# Minibinder design against a GNAT family N-acetyltransferase

The target is a GNAT family N-acetyltransferase.

Target sequence: MTYALTHDHALRRFDLAQDGVPVAHALYEERGDRLAIYHTEVDRTLRGRGVGAELVSRVLDEVRSTGKSVIPACAYVRSFIADNPEYGDLVA

Starting binder: NSSESISEEDIRELVRKAKKEAPDISEERIERVLRRLKESDEGYTAKQAFNIVLSVFLGYPYYNQ

Predicted starting complex, target first:
Amino acid sequence: MTYALTHDHALRRFDLAQDGVPVAHALYEERGDRLAIYHTEVDRTLRGRGVGAELVSRVLDEVRSTGKSVIPACAYVRSFIADNPEYGDLVA
Amino acid sequence: NSSESISEEDIRELVRKAKKEAPDISEERIERVLRRLKESDEGYTAKQAFNIVLSVFLGYPYYNQ
């Protein structure tokens, strides 16, 4: 099972694929060097299987790698960071 | 034709409210967020969508009901 994250800068969207099939996405807006992530969505047939956590962890890893920060403007991302405090330094 | 979430009238009203709070933020950006929430499978209410707009563009805390 292989996950891949892609980032569409023009659409301000991250897409997660599993074995080449789209399974989840995250939507954001830009506020300078901060990405306000305001919606995450996981394929309903895959809920409860860790797909949301895989999406958010990969998005936050990319935010860190580009030197940016995040505004958790949705409940899922806020809860994820609370449960995974190693990402807490990204919150601006 | 879903009627349980954000209507077109809601979008117009929420854009007006957000522009009063932050005149410098482009109407297009606000509307993009609202339409994406409307089109999502979450079923956001107008109140939830407005709170998201405030958080995204104005830094207000996101309020979950």

All structures and binding effects here are computed, and confirming them would take experiments.

## Binder helix 2 and the target's strands

The first variant carries the binder mutations L37->E, D41->T and F57->Y. L37, in helix 2, rests on target Y38, and F57, in helix 3, on target E29. Loop residue D41 makes a backbone hydrogen bond to target E41 and a salt bridge with target R44. With these mutations engineered in, the target is predicted to find the binder a far looser partner. No reliable pose emerges, though burying a charge against target Y38 is a plausible cost.

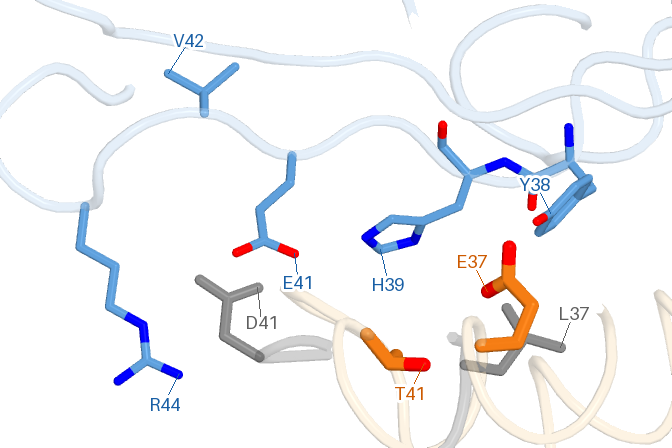
D41->T and L37->E overlaid on the earlier pose near target Y38, E41 and R44, with old side chains gray, new ones orange and target residues blue. These views use one predicted model apiece and draw its polar contacts as dashes; some don't hold up in repeat predictions, and the text doesn't count them.

Next come A22->V, R36->H and Y60->K. Binder R36, in helix 2, lies against target L27 and Y38 and hydrogen-bonds to the backbone of target L11, while loop residues A22 and Y60 have no lasting contact. The computed consequence for complex formation is a gain, and this variant becomes the parent sequence. H36 keeps the packing and now hydrogen-bonds to target Y38. V22 stays free, K60 grazes target I71, and binder P61 settles on target P72. A compact ring may suit this strand surface better than a long arginine, but no mutation is tested alone.

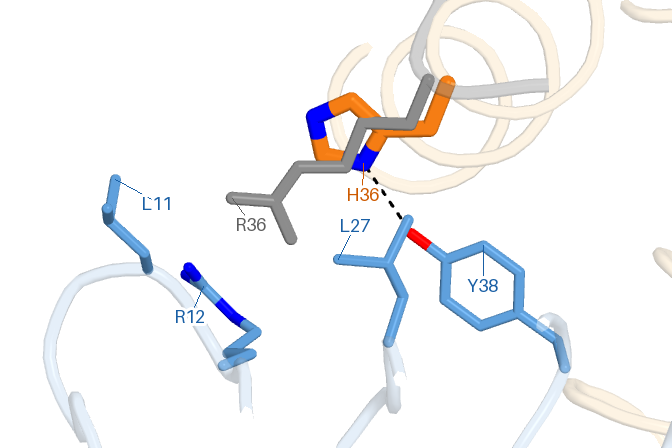
R36->H beside target L11, R12, L27 and Y38.

## Binder helix 3 and its flanking loops

R29->Q in helix 2 accompanies S55->D and V56->R in helix 3. Binder R29 pairs with target E29 and bonds to the backbone of target E30. S55 meets target A73, and V56 nestles among target E29, A36 and Y38. With these mutations in place, modelled binding is much weaker than for the parent sequence. The binder finds no dependable placement, perhaps because two small, packed side chains have become larger and charged.

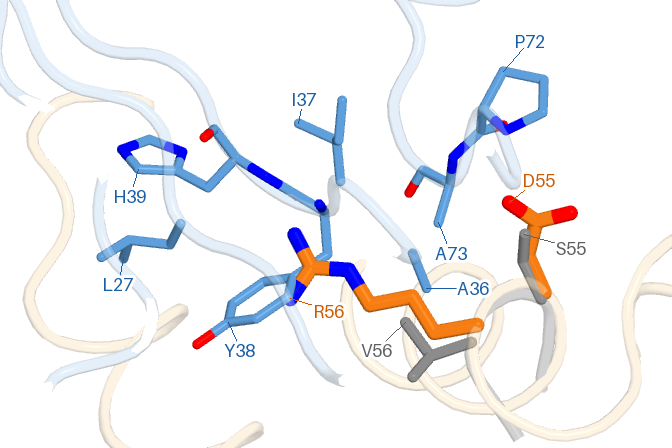
V56->R and S55->D overlaid on the earlier pose near target A36, Y38 and A73.

I52->V, V56->E and F57->Q all fall in helix 3. Binder I52 leans on target Y38, V56 covers target E29, A36 and Y38, and F57 touches target E29 while its backbone bonds to target R31. Compared with the parent sequence, the set is predicted to reduce affinity sharply. The binder docks differently, with V52 on target L27 and H39, E56 near the like charge of target E41, and Q57 disengaged. A carboxylate at binder position 56 probably fits poorly beside target E29.

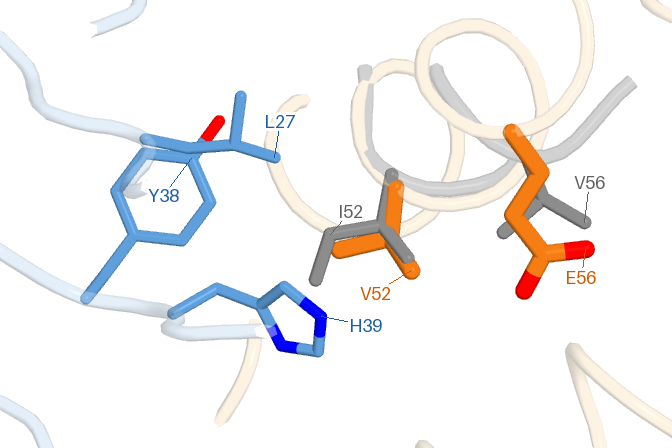
V56->E and I52->V near target L27, Y38 and H39, with the old binder overlaid on the new pose.

Another variant combines S40->I, F57->L and K60->E. In the binder's loops, S40 sits on target H39 and K60 brushes target I71, while F57 contacts target E29 and R31. The target is expected to hold this binder far more loosely. No trustworthy pose is available to explain why, although isoleucine could crowd target H39.

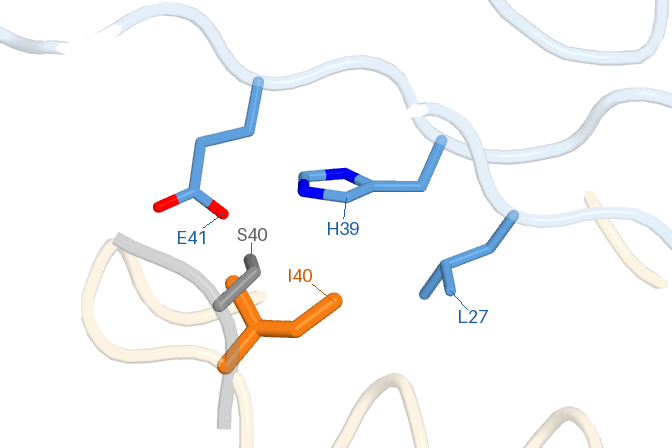
S40->I beside target L27, H39 and E41.

R32->N, I52->M and V56->I span both contacting helices. Binder R32 forms a salt bridge with target E29 close to target R12, I52 touches target Y38, and V56 meets target E29, A36 and Y38. The predicted result is a large loss of binding. The pose shifts: N32 hydrogen-bonds to target Y38, binder H36 loses its own bond there, and M52 and I56 both leave that ring and reach target A73. This suggests that shape matters here as well as hydrophobicity.

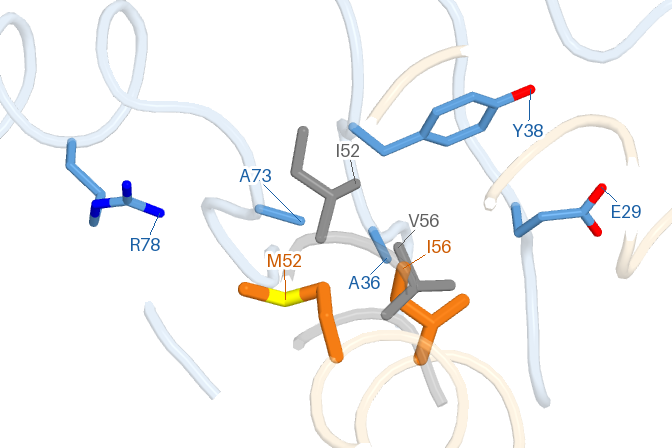
V56->I and I52->M among target E29, A36, Y38 and A73.

S40->N, Y44->L and S55->T follow. Binder loop residues S40 and Y44 both lie against target H39, with Y44 adding a hydrogen bond, and S55 rests on target A73. Binding is computed to be far weaker than for the parent sequence. N40 and T55 keep their partners, but L44 loses contact and binder D41 comes away from target E41. The tyrosine may be what holds this loop in position.

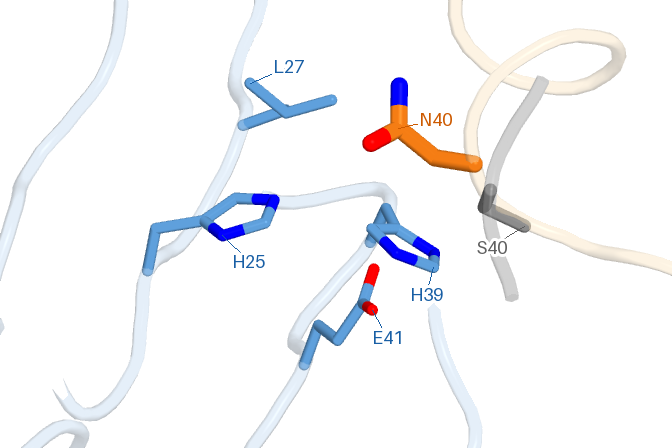
S40->N near target H25, L27, H39 and E41.

## The binder's C-terminal loop and the contacts around target H39

F57->Y, P61->W and Y63->W enlarge side chains near the binder's C-terminus. F57 contacts target E29 and R31, P61 sits on target P72, and Y63 skims target R78. Relative to the parent sequence, these mutations are predicted to reduce affinity. Y57 hydrogen-bonds to target E29 and both tryptophans reach target R78, yet binder Y62 loses its backbone bond to target P72 and its packing on target A73 and C74. The added bulk seems to unseat Y62.

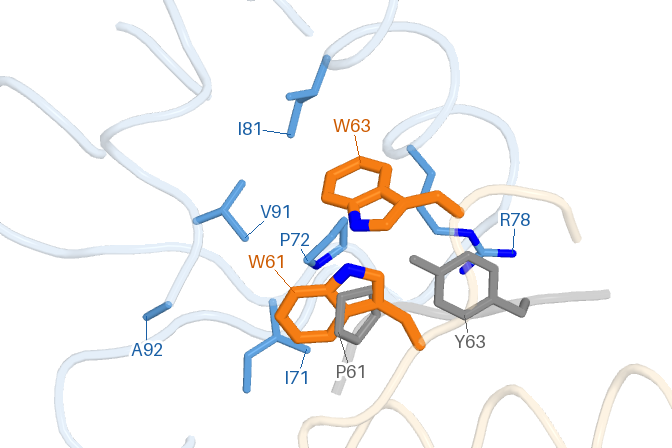
P61->W and Y63->W near target P72, R78 and V91.

The next mutations are L37->H, D41->E and Y62->L. Binder L37 touches target Y38, and D41 engages target E41 and R47. Y62 lies across target A73, C74 and A75, with backbone hydrogen bonds to target P72 and R78. So modified, the binder is modelled as a much looser partner. In a shifted pose, H37 stays on target Y38 and bonds to the backbone of target A73, but binder E41 has no stable contact and L62 only grazes the surface. Both loops appear to lose their footing.

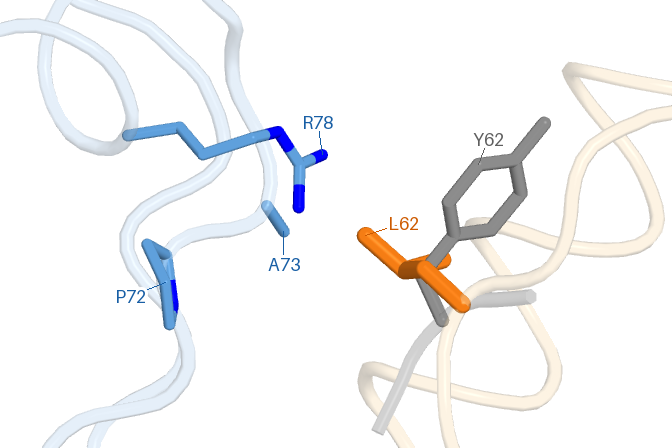
Y62->L near target P72, A73 and R78, with the old binder overlaid on the new pose.

D41->A, I52->F and F57->L alter binder residues that contact target E41 and R47, target Y38, and target E29 and R31, respectively. The expected effect on complex formation is a heavy loss. No convincing pose is found, so it is only a guess that phenylalanine is too large for the space beside target Y38.

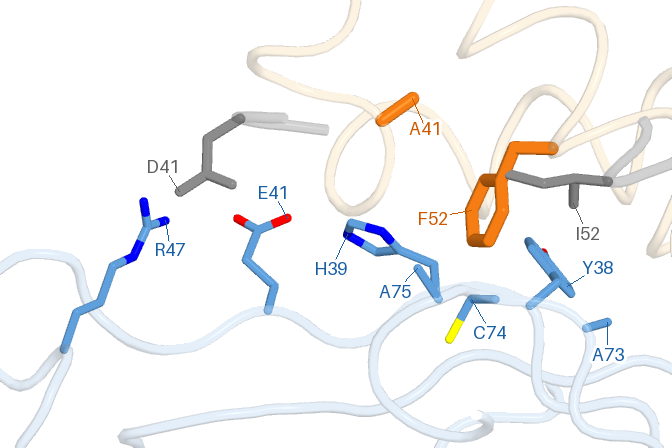
D41->A and I52->F overlaid on the earlier pose near target Y38, E41 and R47.

E42->V, K60->Q and Y62->W are all in binder loops. E42 lightly touches target H39, K60 skims target I71, and Y62 covers target A73 through A75. With them in place, predicted binding falls far below that of the parent sequence. V42 packs against target H39 and Q60 remains marginal. W62 keeps the backbone bonds but misses target C74, and binder D41 loses its backbone bond to target E41. These modest changes do not fully explain so large a drop.

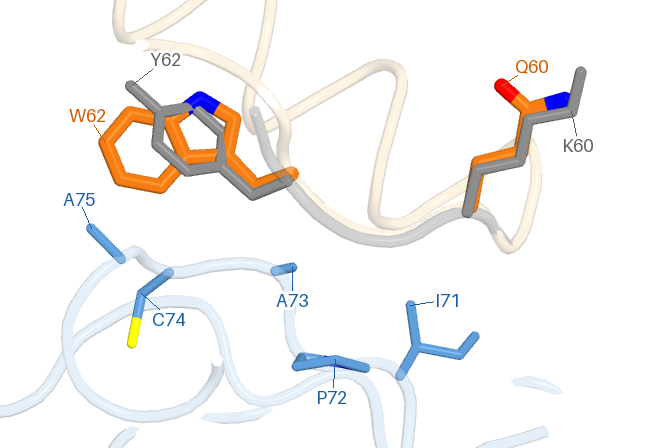
Y62->W and K60->Q along target I71 through A75.

F57->L, G59->A and Y63->H run from helix 3 into the tail. Binder F57 meets target E29 and R31, G59 just reaches target R34, I71 and A92, and Y63 brushes target R78. The combination is predicted to cut affinity greatly. L57 retains only target E29, A59 grazes target R31, and H63 is free. Binder H36, S55 and P61 also lose packing, possibly because the turn after helix 3 relies on glycine's flexibility.

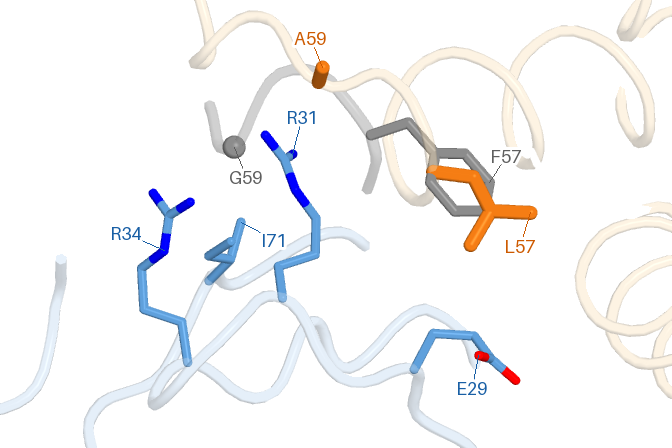
F57->L and G59->A beside target E29, R31, R34 and I71.

## Charged side chains and the rim of the interface

S2->M, R29->S and Y63->D are spread along the binder. S2 has no regular contact, and Y63 skims target R78. R29 forms a salt bridge with target E29 and bonds to the backbone of target E30, but also sits near the positive target R31. The target is predicted to find this variant a tighter partner, and it becomes the parent sequence. Neither M2 nor S29 holds a contact, D63 only brushes target R78, and binder F57 moves its packing from target E29 to R31. Less positive charge near the target's arginines may help, though the contacts give no clear explanation.

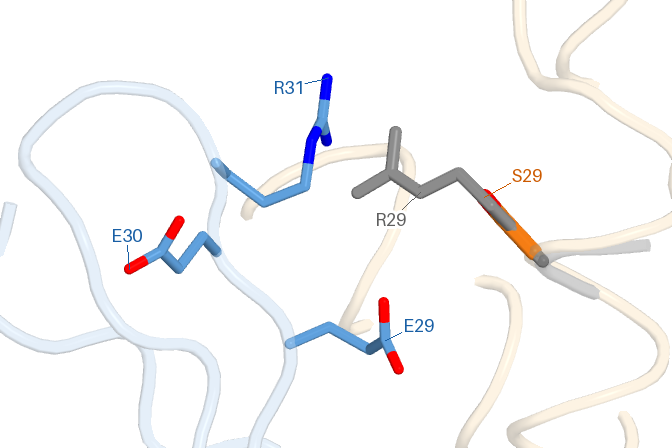
R29->S beside target E29, E30 and R31.

R32->Q, H36->Y and D41->E are made on this new parent. Binder R32 lies on target R12 and pairs with target E29, H36 covers target L27 and Y38, and D41 bonds through its backbone to target E41. The computed consequence is a loss of binding. Q32 hydrogen-bonds to target R12 and binder E41 pairs with target R47, but the bridge to target E29 is gone, Y36 misses target Y38, and binder Y62 slips from target P72, A73 and C74. The new polar contacts apparently fail to repay those losses.

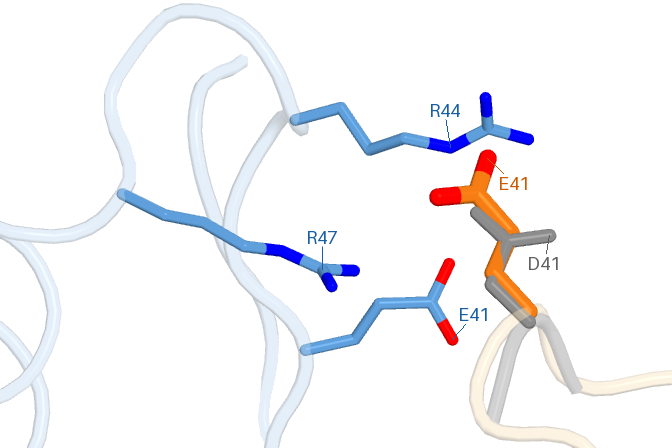
Binder D41->E near target E41, R44 and R47.

S5->P, I6->V and E42->A change binder loop residues. S5 and I6 have no persistent contact, and E42 grazes target H39. Modelled binding is about the same as for the parent sequence, which is retained. P5 and V6 stay off the target and A42 still grazes target H39, suggesting that these side chains contribute little.

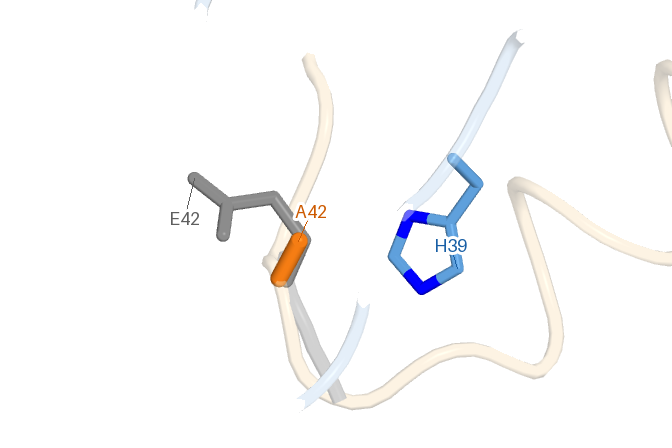
E42->A beside target H39.

V33->I, S40->T and D41->N affect helix 2 and the loop after it. Binder V33 rests on target E29 and Y38, S40 on target H39, and D41 on target E41. Against the parent sequence, they are predicted to lower affinity steeply. Each keeps its partners, and N41 hydrogen-bonds to target E41 without the charge repulsion. Elsewhere, binder H36 leaves target L27, and binder P61 and Y62 lose contacts with target P72. Small local changes may be passed on to the tail.

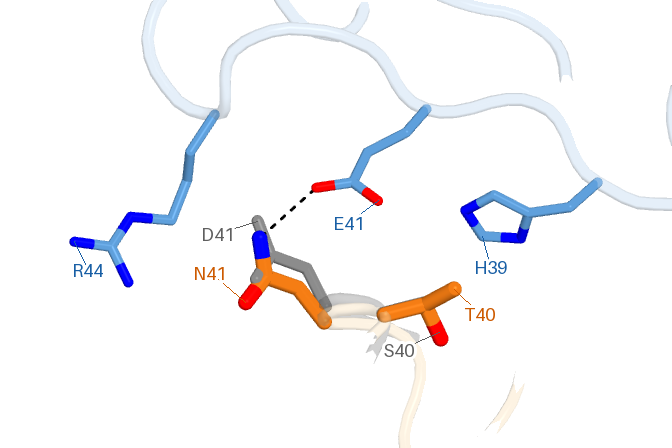
D41->N and S40->T near target H39, E41 and R44.

In another variant, R32->F joins K60->M and P61->R. Binder R32 contacts target R12 and E29, K60 brushes target I71, and P61 lies against target P72 and R78. The prediction is a far looser partnership. F32 stays on target R12 without the salt bridge, M60 is free, R61 faces the like charge of target R78, and binder Y62 loses target P72, A73 and C74. Repulsion and the loss of proline's rigidity could both disturb the tail.

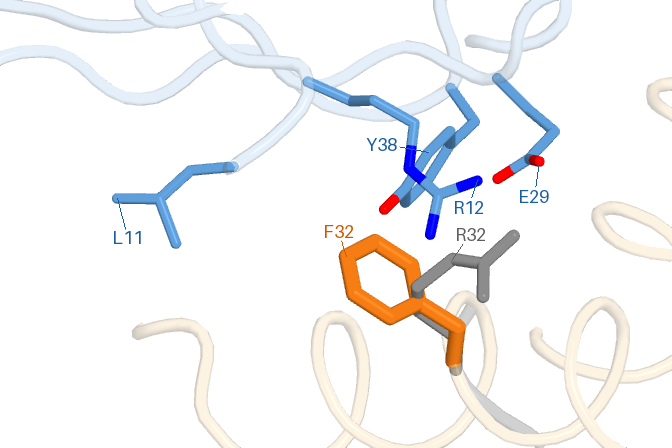
R32->F among target L11, R12, E29 and Y38.

R32->Q, I52->F and G59->W also come together. Binder R32 pairs with target E29, I52 leans on target Y38, and G59 lies just within reach of target R34, I71 and A92. The computed outcome for complex formation is a severe loss. No pose can be assigned with confidence, but crowding by either new aromatic ring is a reasonable suspicion.

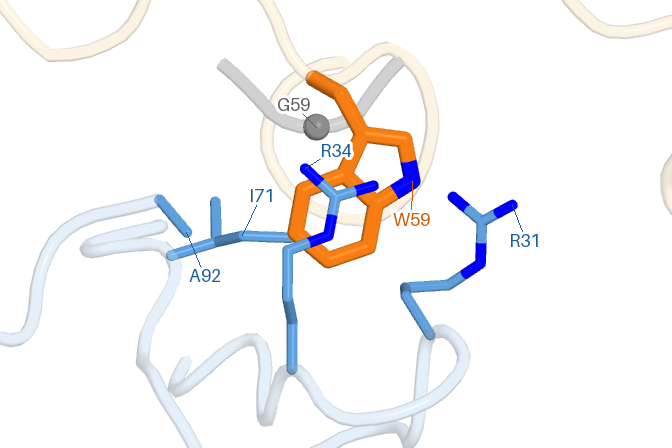
G59->W overlaid on the earlier pose near target R31, R34, I71 and A92.

## The interface as a whole

The best design carries S2->M, A22->V, R29->S, R36->H, Y60->K and Y63->D. It is predicted to bind far better than the start, with a confidently modelled interface.

Final binder: NMSESISEEDIRELVRKAKKEVPDISEESIERVLRHLKESDEGYTAKQAFNIVLSVFLGKPYDNQ

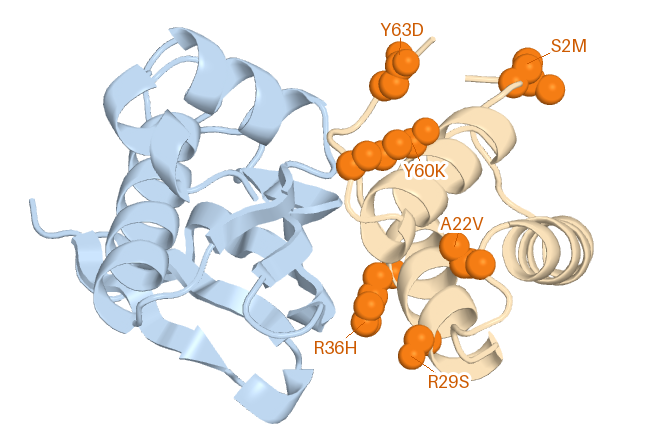
The final complex, with the target pale blue, the binder pale orange and side chains that differ from the start as orange spheres.

Because mutations come in groups, preferences at single positions are inferences. The predictions favor closely fitted aliphatic side chains around target Y38, supplied by binder V33, L37, I52 and V56, with a compact H36 alongside, a small S55 on target A73 and an aromatic F57 by target R31. Binder R32 provides a salt bridge to target E29, whereas the one from binder R29 appears dispensable.

Two binder loops flank this core. In one, the predictions favor a small S40 and a hydrogen-bonding Y44 on target H39, with the backbone of D41 bonded to target E41. In the other, they favor a flexible G59, a rigid P61, and Y62 lying along target P72 through A75. They disfavor charge or extra bulk in the core, positive charge beside target R31 or R78, and new contacts that come at the expense of binder Y62.